Engineer: The target is a PqqD family protein from unclassified Acidobacteriota: MSAPAPVFWQKNPALAWREIDGETIIISPNDSVMHELNDTGSFLWKNIDGRKSAAELAELLVENYEVTPDIALSDTQALLEEMASRKLLVTVPATLGVSP

The starting binder is an antibody Fv: VH: QVQLVQSGAEVKKPGASVKVSCKASGYTFTDYKINWMRQAPGQGLEWMGWIDPEDGETTYADKFQGRVTFTLDTSISTAYMELSRLRSDDTAVYYCAREDSPDDDLSLALKIWGQGTLVTVSS VL: DVVMTQSPLSLPVTLGQPASISCRSSQSSGFFSTSRTTHWYLQKPGQSPQLLIYLGRIRFSGVPDRFSGSGSGTDFTLKISRVEAEDVGVYYCMQVPQLPRTFGQGTKLEIK

Modelled complex:
Amino acid sequence: MSAPAPVFWQKNPALAWREIDGETIIISPNDSVMHELNDTGSFLWKNIDGRKSAAELAELLVENYEVTPDIALSDTQALLEEMASRKLLVTVPATLGVSP
Amino acid sequence: QVQLVQSGAEVKKPGASVKVSCKASGYTFTDYKINWMRQAPGQGLEWMGWIDPEDGETTYADKFQGRVTFTLDTSISTAYMELSRLRSDDTAVYYCAREDSPDDDLSLALKIWGQGTLVTVSS
Amino acid sequence: DVVMTQSPLSLPVTLGQPASISCRSSQSSGFFSTSRTTHWYLQKPGQSPQLLIYLGRIRFSGVPDRFSGSGSGTDFTLKISRVEAEDVGVYYCMQVPQLPRTFGQGTKLEIK
Repeated sequence: MSAPAPVFWQKNPALAWREIDGETIIISPNDSVMHELNDTGSFLWKNIDGRKSAAELAELLVENYEVTPDIALSDTQALLEEMASRKLLVTVPATLGVSP
Repeated sequence: QVQLVQSGAEVKKPGASVKVSCKASGYTFTDYKINWMRQAPGQGLEWMGWIDPEDGETTYADKFQGRVTFTLDTSISTAYMELSRLRSDDTAVYYCAREDSPDDDLSLALKIWGQGTLVTVSS
Repeated sequence: DVVMTQSPLSLPVTLGQPASISCRSSQSSGFFSTSRTTHWYLQKPGQSPQLLIYLGRIRFSGVPDRFSGSGSGTDFTLKISRVEAEDVGVYYCMQVPQLPRTFGQGTKLEIK
């Protein structure tokens, strides 16, 4: 049995978003659905670039906030799942484009 | 100048339908959703739904689903709201308003409102 | 549906005095915030509603600086630093993130 390849997270390119006073407003243009991220959500959103796993994003939280690694990982995983369920993110496989 | 001008007041009997028009000017009609609200006499504002002039997609509040229809005539930059099976408690002023585009300031605010159309339903 | 609860519903104010209107959202917080997802509208007597404050804090064009908005969690506040006669009307908060979009019940501001 092998562990699945790590998943990288990418912002959904169909969204419109901007930052106001360090907080992020995101709109799904077709549905006119609005989302606002709190401070830590906004920090993670800035760092989601298609090249980081949940573990790597959680590590950034540990480096920039007073939080333990276990809590950072749990919170990051929960937030990424919530963002994905709202269709704010898409996933990019870590092994994308590798041929045999 | 950007504006929305609505059709005049209507008096209807219970069971009838009413169709209110909302004519846009001063902007590209297909770039902005039109929202519809109503306000019963002495009451607050109630959101009814919106229509997207780009593709004709509509969203209706559950309370009005099945009785309200939003339509468009893009050739004259006009949105319509039709409410069927009217009851006396449908007596209200009906408003259209332009929802800001995501390309503007990401607020989705209703910055431009029509003047309102009084619909009175009485026997 | 998200319920927006305004307080007070009736607000008699002496000219020149401050006024404060509260709005509370029934939507709970999580990793997402609602502090900026509310707009404020004023409906003056006999007129259509007009936008005052959007995204909780930003004054719309032409709105005097005596109007300000704030919010934290599910609680939002509109303040008028010194009430003038032209401020009479009904104030509505409106939540944007969820469909159906919903308004508060309205706060009727009157001069004593």

Numbering is sequential along each chain. Where does the binder sit?

Analyst: The structures and binding effects are all computed, and only experiments could confirm them. CDR-H3 lies against target strands around Trp17 and Ile27, with nearby VH side chains hydrogen bonding to target Ser32. CDR-L1 pairs with the backbone of target Glu36 and Asn38 and reaches a helix running through Asp75 to Arg86.

Engineer: What does VH L106F do, in CDR-H3?

Analyst: It is predicted to boost binding, and this becomes the working design. Leucine already rests against target Ala16, Trp17, Arg18 and Ile27. Phenylalanine keeps those contacts and adds Ile25, so the broader ring probably covers this strand surface more fully.

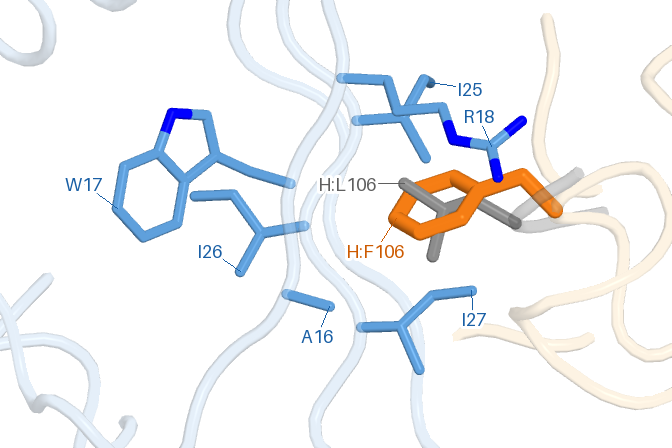
VH L106F, with the old side chain gray and the new one orange, beside target residues in blue, including Trp17, Arg18, Ile25 and Ile27. Here and below, any dashes link polar atoms that lie close in one sampled model; a bond that most other predictions lack is treated as absent in the text.

Engineer: And VH K33E, in CDR-H1?

Analyst: That design is inferior by the score, so lysine stays. It lies against target Ser32 and hydrogen bonds to both that residue and the Pro29 backbone. Glutamate retains only the Ser32 bond, plausibly because a carboxylate cannot donate a hydrogen bond to a backbone carbonyl.

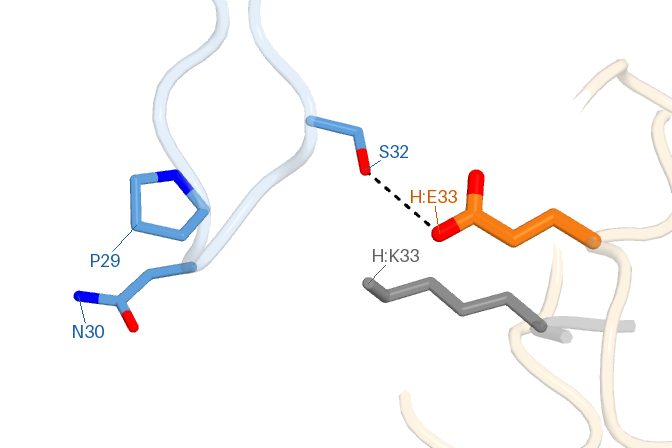
VH K33E beside target Pro29, Asn30 and Ser32.

Engineer: How about VL Q27W in CDR-L1 with VL R101N in CDR-L3?

Analyst: The predicted effect is neutral, and neither is kept. Tryptophan settles against target Arg86, which glutamine only grazes, while asparagine gives up the arginine's hydrogen bond to the target Ser32 backbone. A gain may offset a loss, or both may matter little.

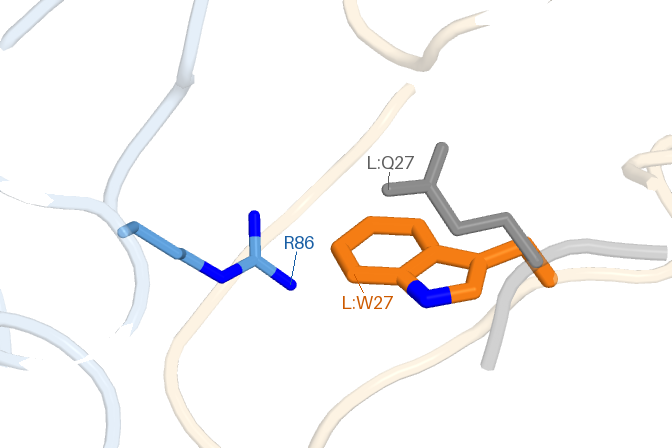
VL Q27W beside target Arg86.

Engineer: What about VH D103E, in CDR-H3?

Analyst: It is about level by the score, so the working design stands. Either acid only brushes target Arg18, and the extra length brings no firm contact.

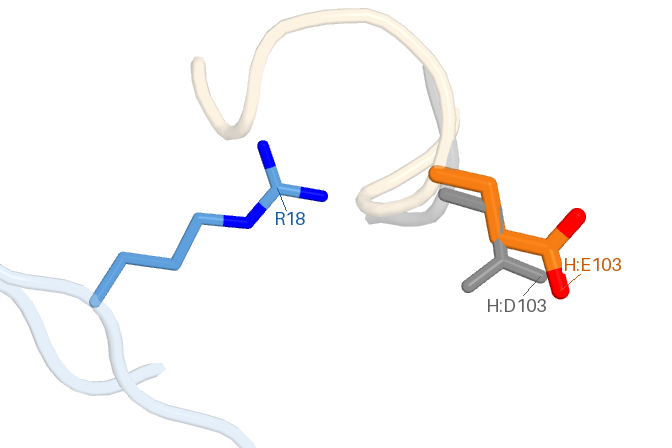
VH D103E near target Arg18.

Engineer: Suppose we pair VH E99H in CDR-H3 with VL P97L in CDR-L3?

Analyst: That design is less likely to bind, by the model, and is dropped. Histidine loses the glutamate's hydrogen bond to target Ser32, and VH Lys33 loses its bond to target Pro29. VL position 97 stays at the fringe of target Val33 and Met34 either way. This suggests the VH change is responsible, though the pair cannot establish it.

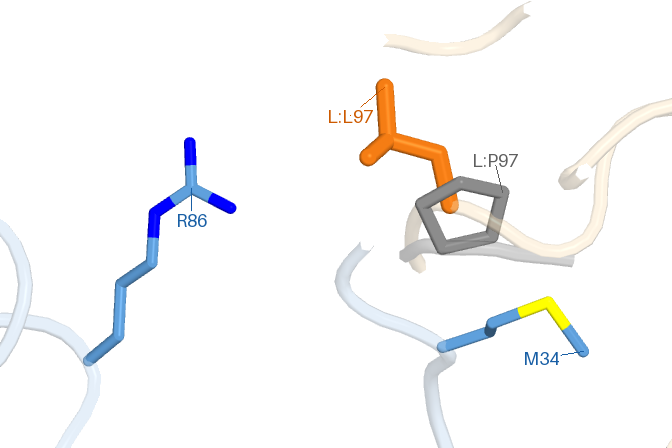
VL P97L with target Met34 and Arg86.

Engineer: What if we remove a charge with VH D103Q?

Analyst: Predicted binding is essentially unchanged, and aspartate stays. Its faint contact with target Arg18 disappears. Together with the glutamate result, this suggests the side chain here contributes little.

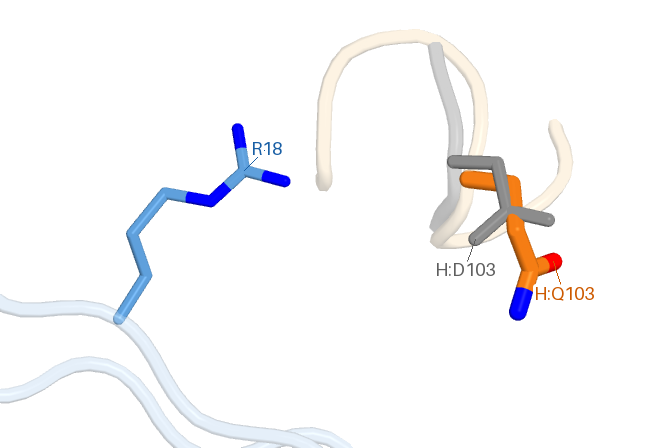
VH D103Q near target Arg18.

Engineer: How does VH F106L fare with VL R36G, in CDR-L1?

Analyst: The predicted effect is strongly negative, and both are rejected. The binder cannot be placed reliably, so only the old contacts can guide us. VL Arg36 forms salt bridges with target Asp21, Glu23 and Glu36, which glycine cannot do, and the VH change undoes the earlier gain. Both probably contribute.

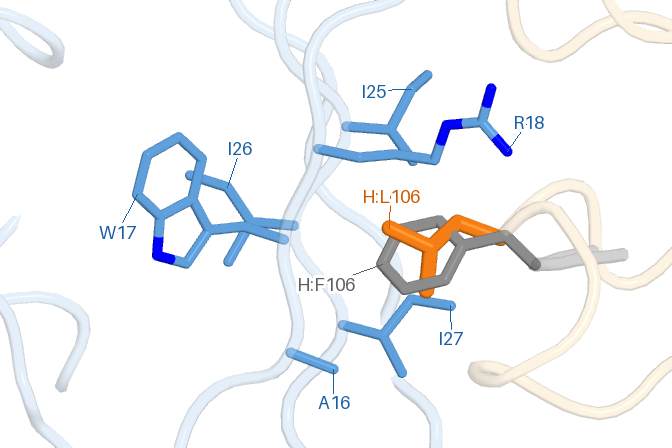
VH F106L beside target Trp17, Arg18, Ile25 and Ile27.

Engineer: And VH K33L with VL S33F, in CDR-L1?

Analyst: The design is far inferior by the score and is set aside. Leucine cannot make the lysine's hydrogen bonds to target Pro29 and Ser32. VL Ser33 pairs backbone to backbone with target Glu36, whereas phenylalanine lies against Leu37, Leu79, Glu82 and Arg86. Neighboring VL Phe31 loses target Asp75 and Leu79, and VL Phe32 shifts toward target Asn38. The loop seems to slip out of register, but that cost cannot be separated from the VH loss.

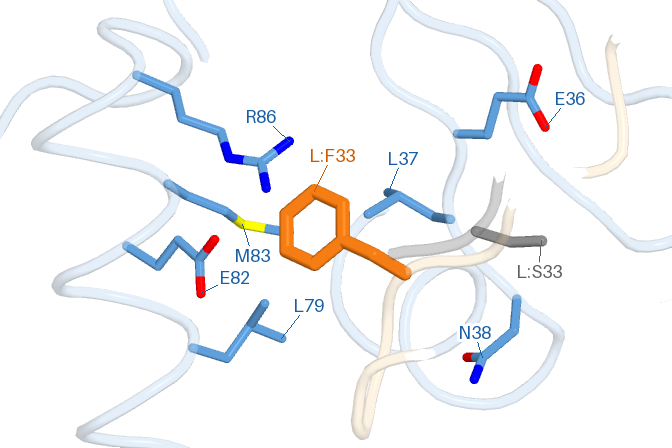
VL S33F among target Glu36, Leu37, Leu79, Glu82 and Arg86.

Engineer: What happens with VH E99R plus VL R36K?

Analyst: Together they are predicted to diminish binding, so neither carries forward. At VH position 99, arginine loses the bond to target Ser32, and VH Lys33 again lets go of target Pro29. The VL lysine keeps the salt bridge to target Glu23 but not those to Asp21 and Glu36, perhaps because its amine spans less than arginine's broad guanidinium group. Either change could account for the decline.

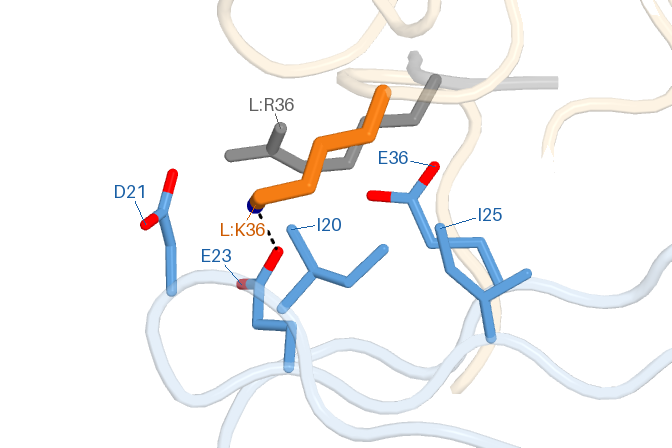
VL R36K with target Ile20, Asp21, Glu23, Ile25 and Glu36.

Engineer: What about VL G30R, in CDR-L1?

Analyst: This is more likely to bind, by the model, and becomes the working design. The glycine's backbone hydrogen bond to target Asn38 survives, and arginine adds a salt bridge to Asp75 on the target helix. That charge pairing is a plausible cause, perhaps helped by a new hydrogen bond from VL Ser29 to target Glu82.

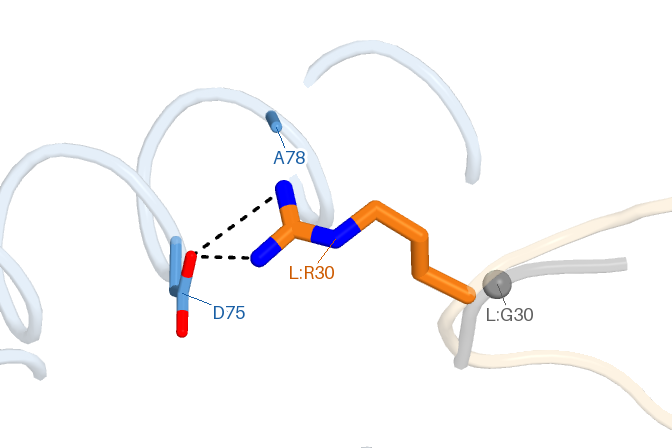
VL G30R beside target Asp75 and Ala78.

Engineer: And VL F32R, in the same loop?

Analyst: It is predicted to diminish binding sharply, so phenylalanine stays. The ring nestles among target His35, Leu37, Glu82, Met83, Arg86 and Leu88. Arginine hydrogen bonds to His35 and pairs with Glu82, but it gives up that packing and brings positive charge close to Arg86. The polar contacts apparently cannot compensate.

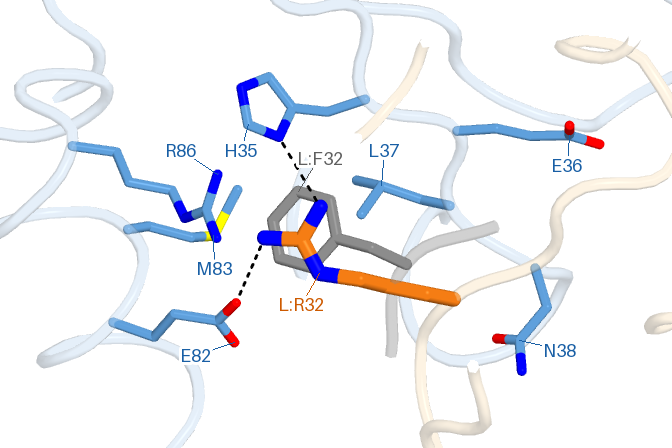
VL F32R among target His35, Leu37, Glu82, Met83 and Arg86.

Engineer: How does VL F32L compare with the working design?

Analyst: The predicted effect is negative, and it is not kept. Of the ring's target contacts, leucine retains only Arg86. It fares less badly than arginine, but being hydrophobic seems insufficient in a pocket that suits a large, flat ring.

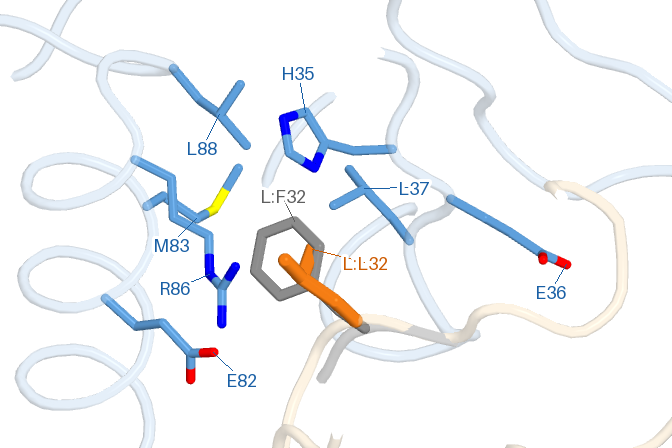
VL F32L with target His35, Leu37, Met83, Arg86 and Leu88.

Engineer: What of VH W50K, in CDR-H2, with VL R101Q?

Analyst: By the score the pair is inferior, and the working design holds. Tryptophan rests on target Asp31, while lysine contacts Ser32 instead. The VL glutamine preserves arginine's hydrogen bond to the target Ser32 backbone but not its packing there. Poorer coverage of this patch may be the reason, with neither change singled out.

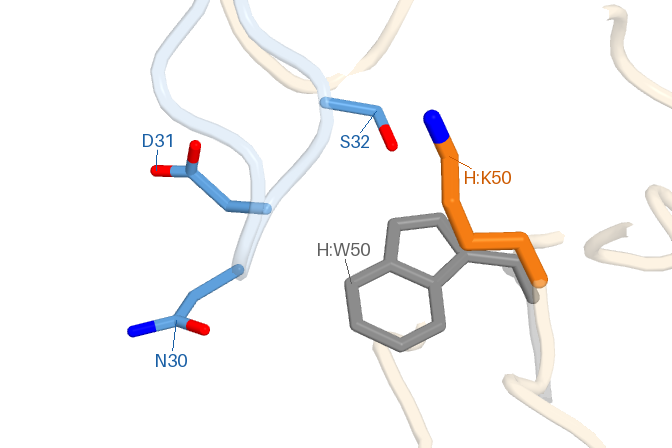
VH W50K beside target Asn30, Asp31 and Ser32.

Engineer: And VL L55D, in CDR-L2?

Analyst: By the model, that design is less likely to bind, so leucine remains. It lies against target Met34, which aspartate hardly reaches, and VL Val96 also loses its backbone bond to that methionine. A short, charged side chain is probably a poor partner for this nonpolar one.

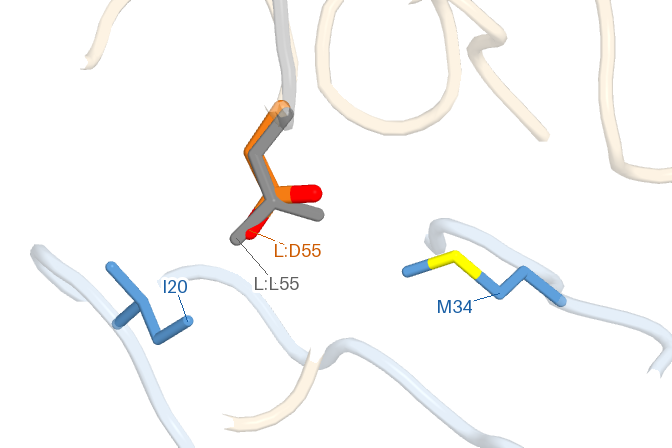
VL L55D near target Ile20 and Met34.

Engineer: What about VL F31W with VL T34N, both in CDR-L1?

Analyst: The predicted effect is positive, and both join the working design. Tryptophan keeps the phenylalanine's backbone bond with target Asn38 and its packing against Asp75, Ala78 and Leu79, while also reaching Thr40. VL position 34 only skims target Glu36 before and after. The larger ring is the likelier cause, though no design isolates it.

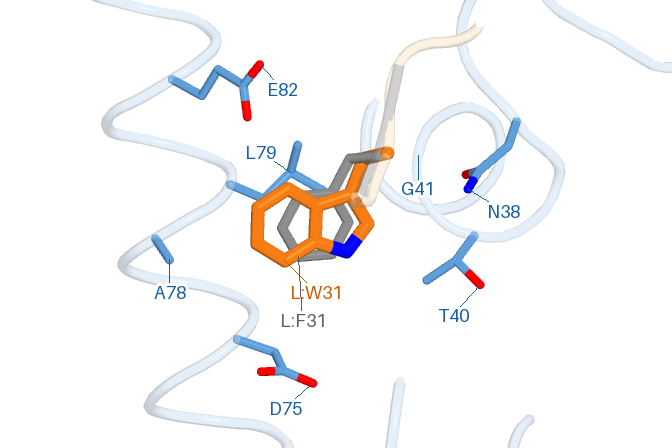
VL F31W with target Asn38, Thr40, Asp75, Ala78 and Leu79.

Engineer: Which design comes out best overall?

Analyst: The one carrying VH L106F with VL G30R, F31W and T34N. It is far superior to the start by the score, and its interface is predicted with confidence.

Its sequence is: VH: QVQLVQSGAEVKKPGASVKVSCKASGYTFTDYKINWMRQAPGQGLEWMGWIDPEDGETTYADKFQGRVTFTLDTSISTAYMELSRLRSDDTAVYYCAREDSPDDDFSLALKIWGQGTLVTVSS VL: DVVMTQSPLSLPVTLGQPASISCRSSQSSRWFSNSRTTHWYLQKPGQSPQLLIYLGRIRFSGVPDRFSGSGSGTDFTLKISRVEAEDVGVYYCMQVPQLPRTFGQGTKLEIK

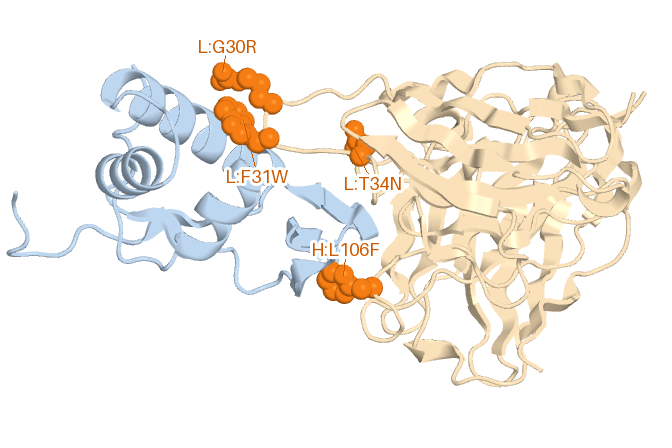
The whole final complex, with the target pale blue, the binder pale orange and side chains that differ from the start as orange spheres.

Engineer: So what does this target want from a binder?

Analyst: The predictions favor aromatic rings on its nonpolar patches: VH Phe106 over the strands, VL Phe32 between strand and helix, and probably VL Trp31 against the helix. They favor arginine facing its acids, with VL Arg30 at target Asp75 and, judging from paired changes, VL Arg36 at target Asp21, Glu23 and Glu36. Around target Pro29 and Ser32 they favor hydrogen bonds from VH Lys33 and probably VH Glu99, while target Met34 suits the nonpolar VL Leu55.

They argue against a smaller or charged side chain at VL position 32, an acid at VH position 33 or VL position 55, and possibly bulk at VL position 33, whose backbone pairs with the target. VH position 103, at the edge of the interface, appears to tolerate modest changes.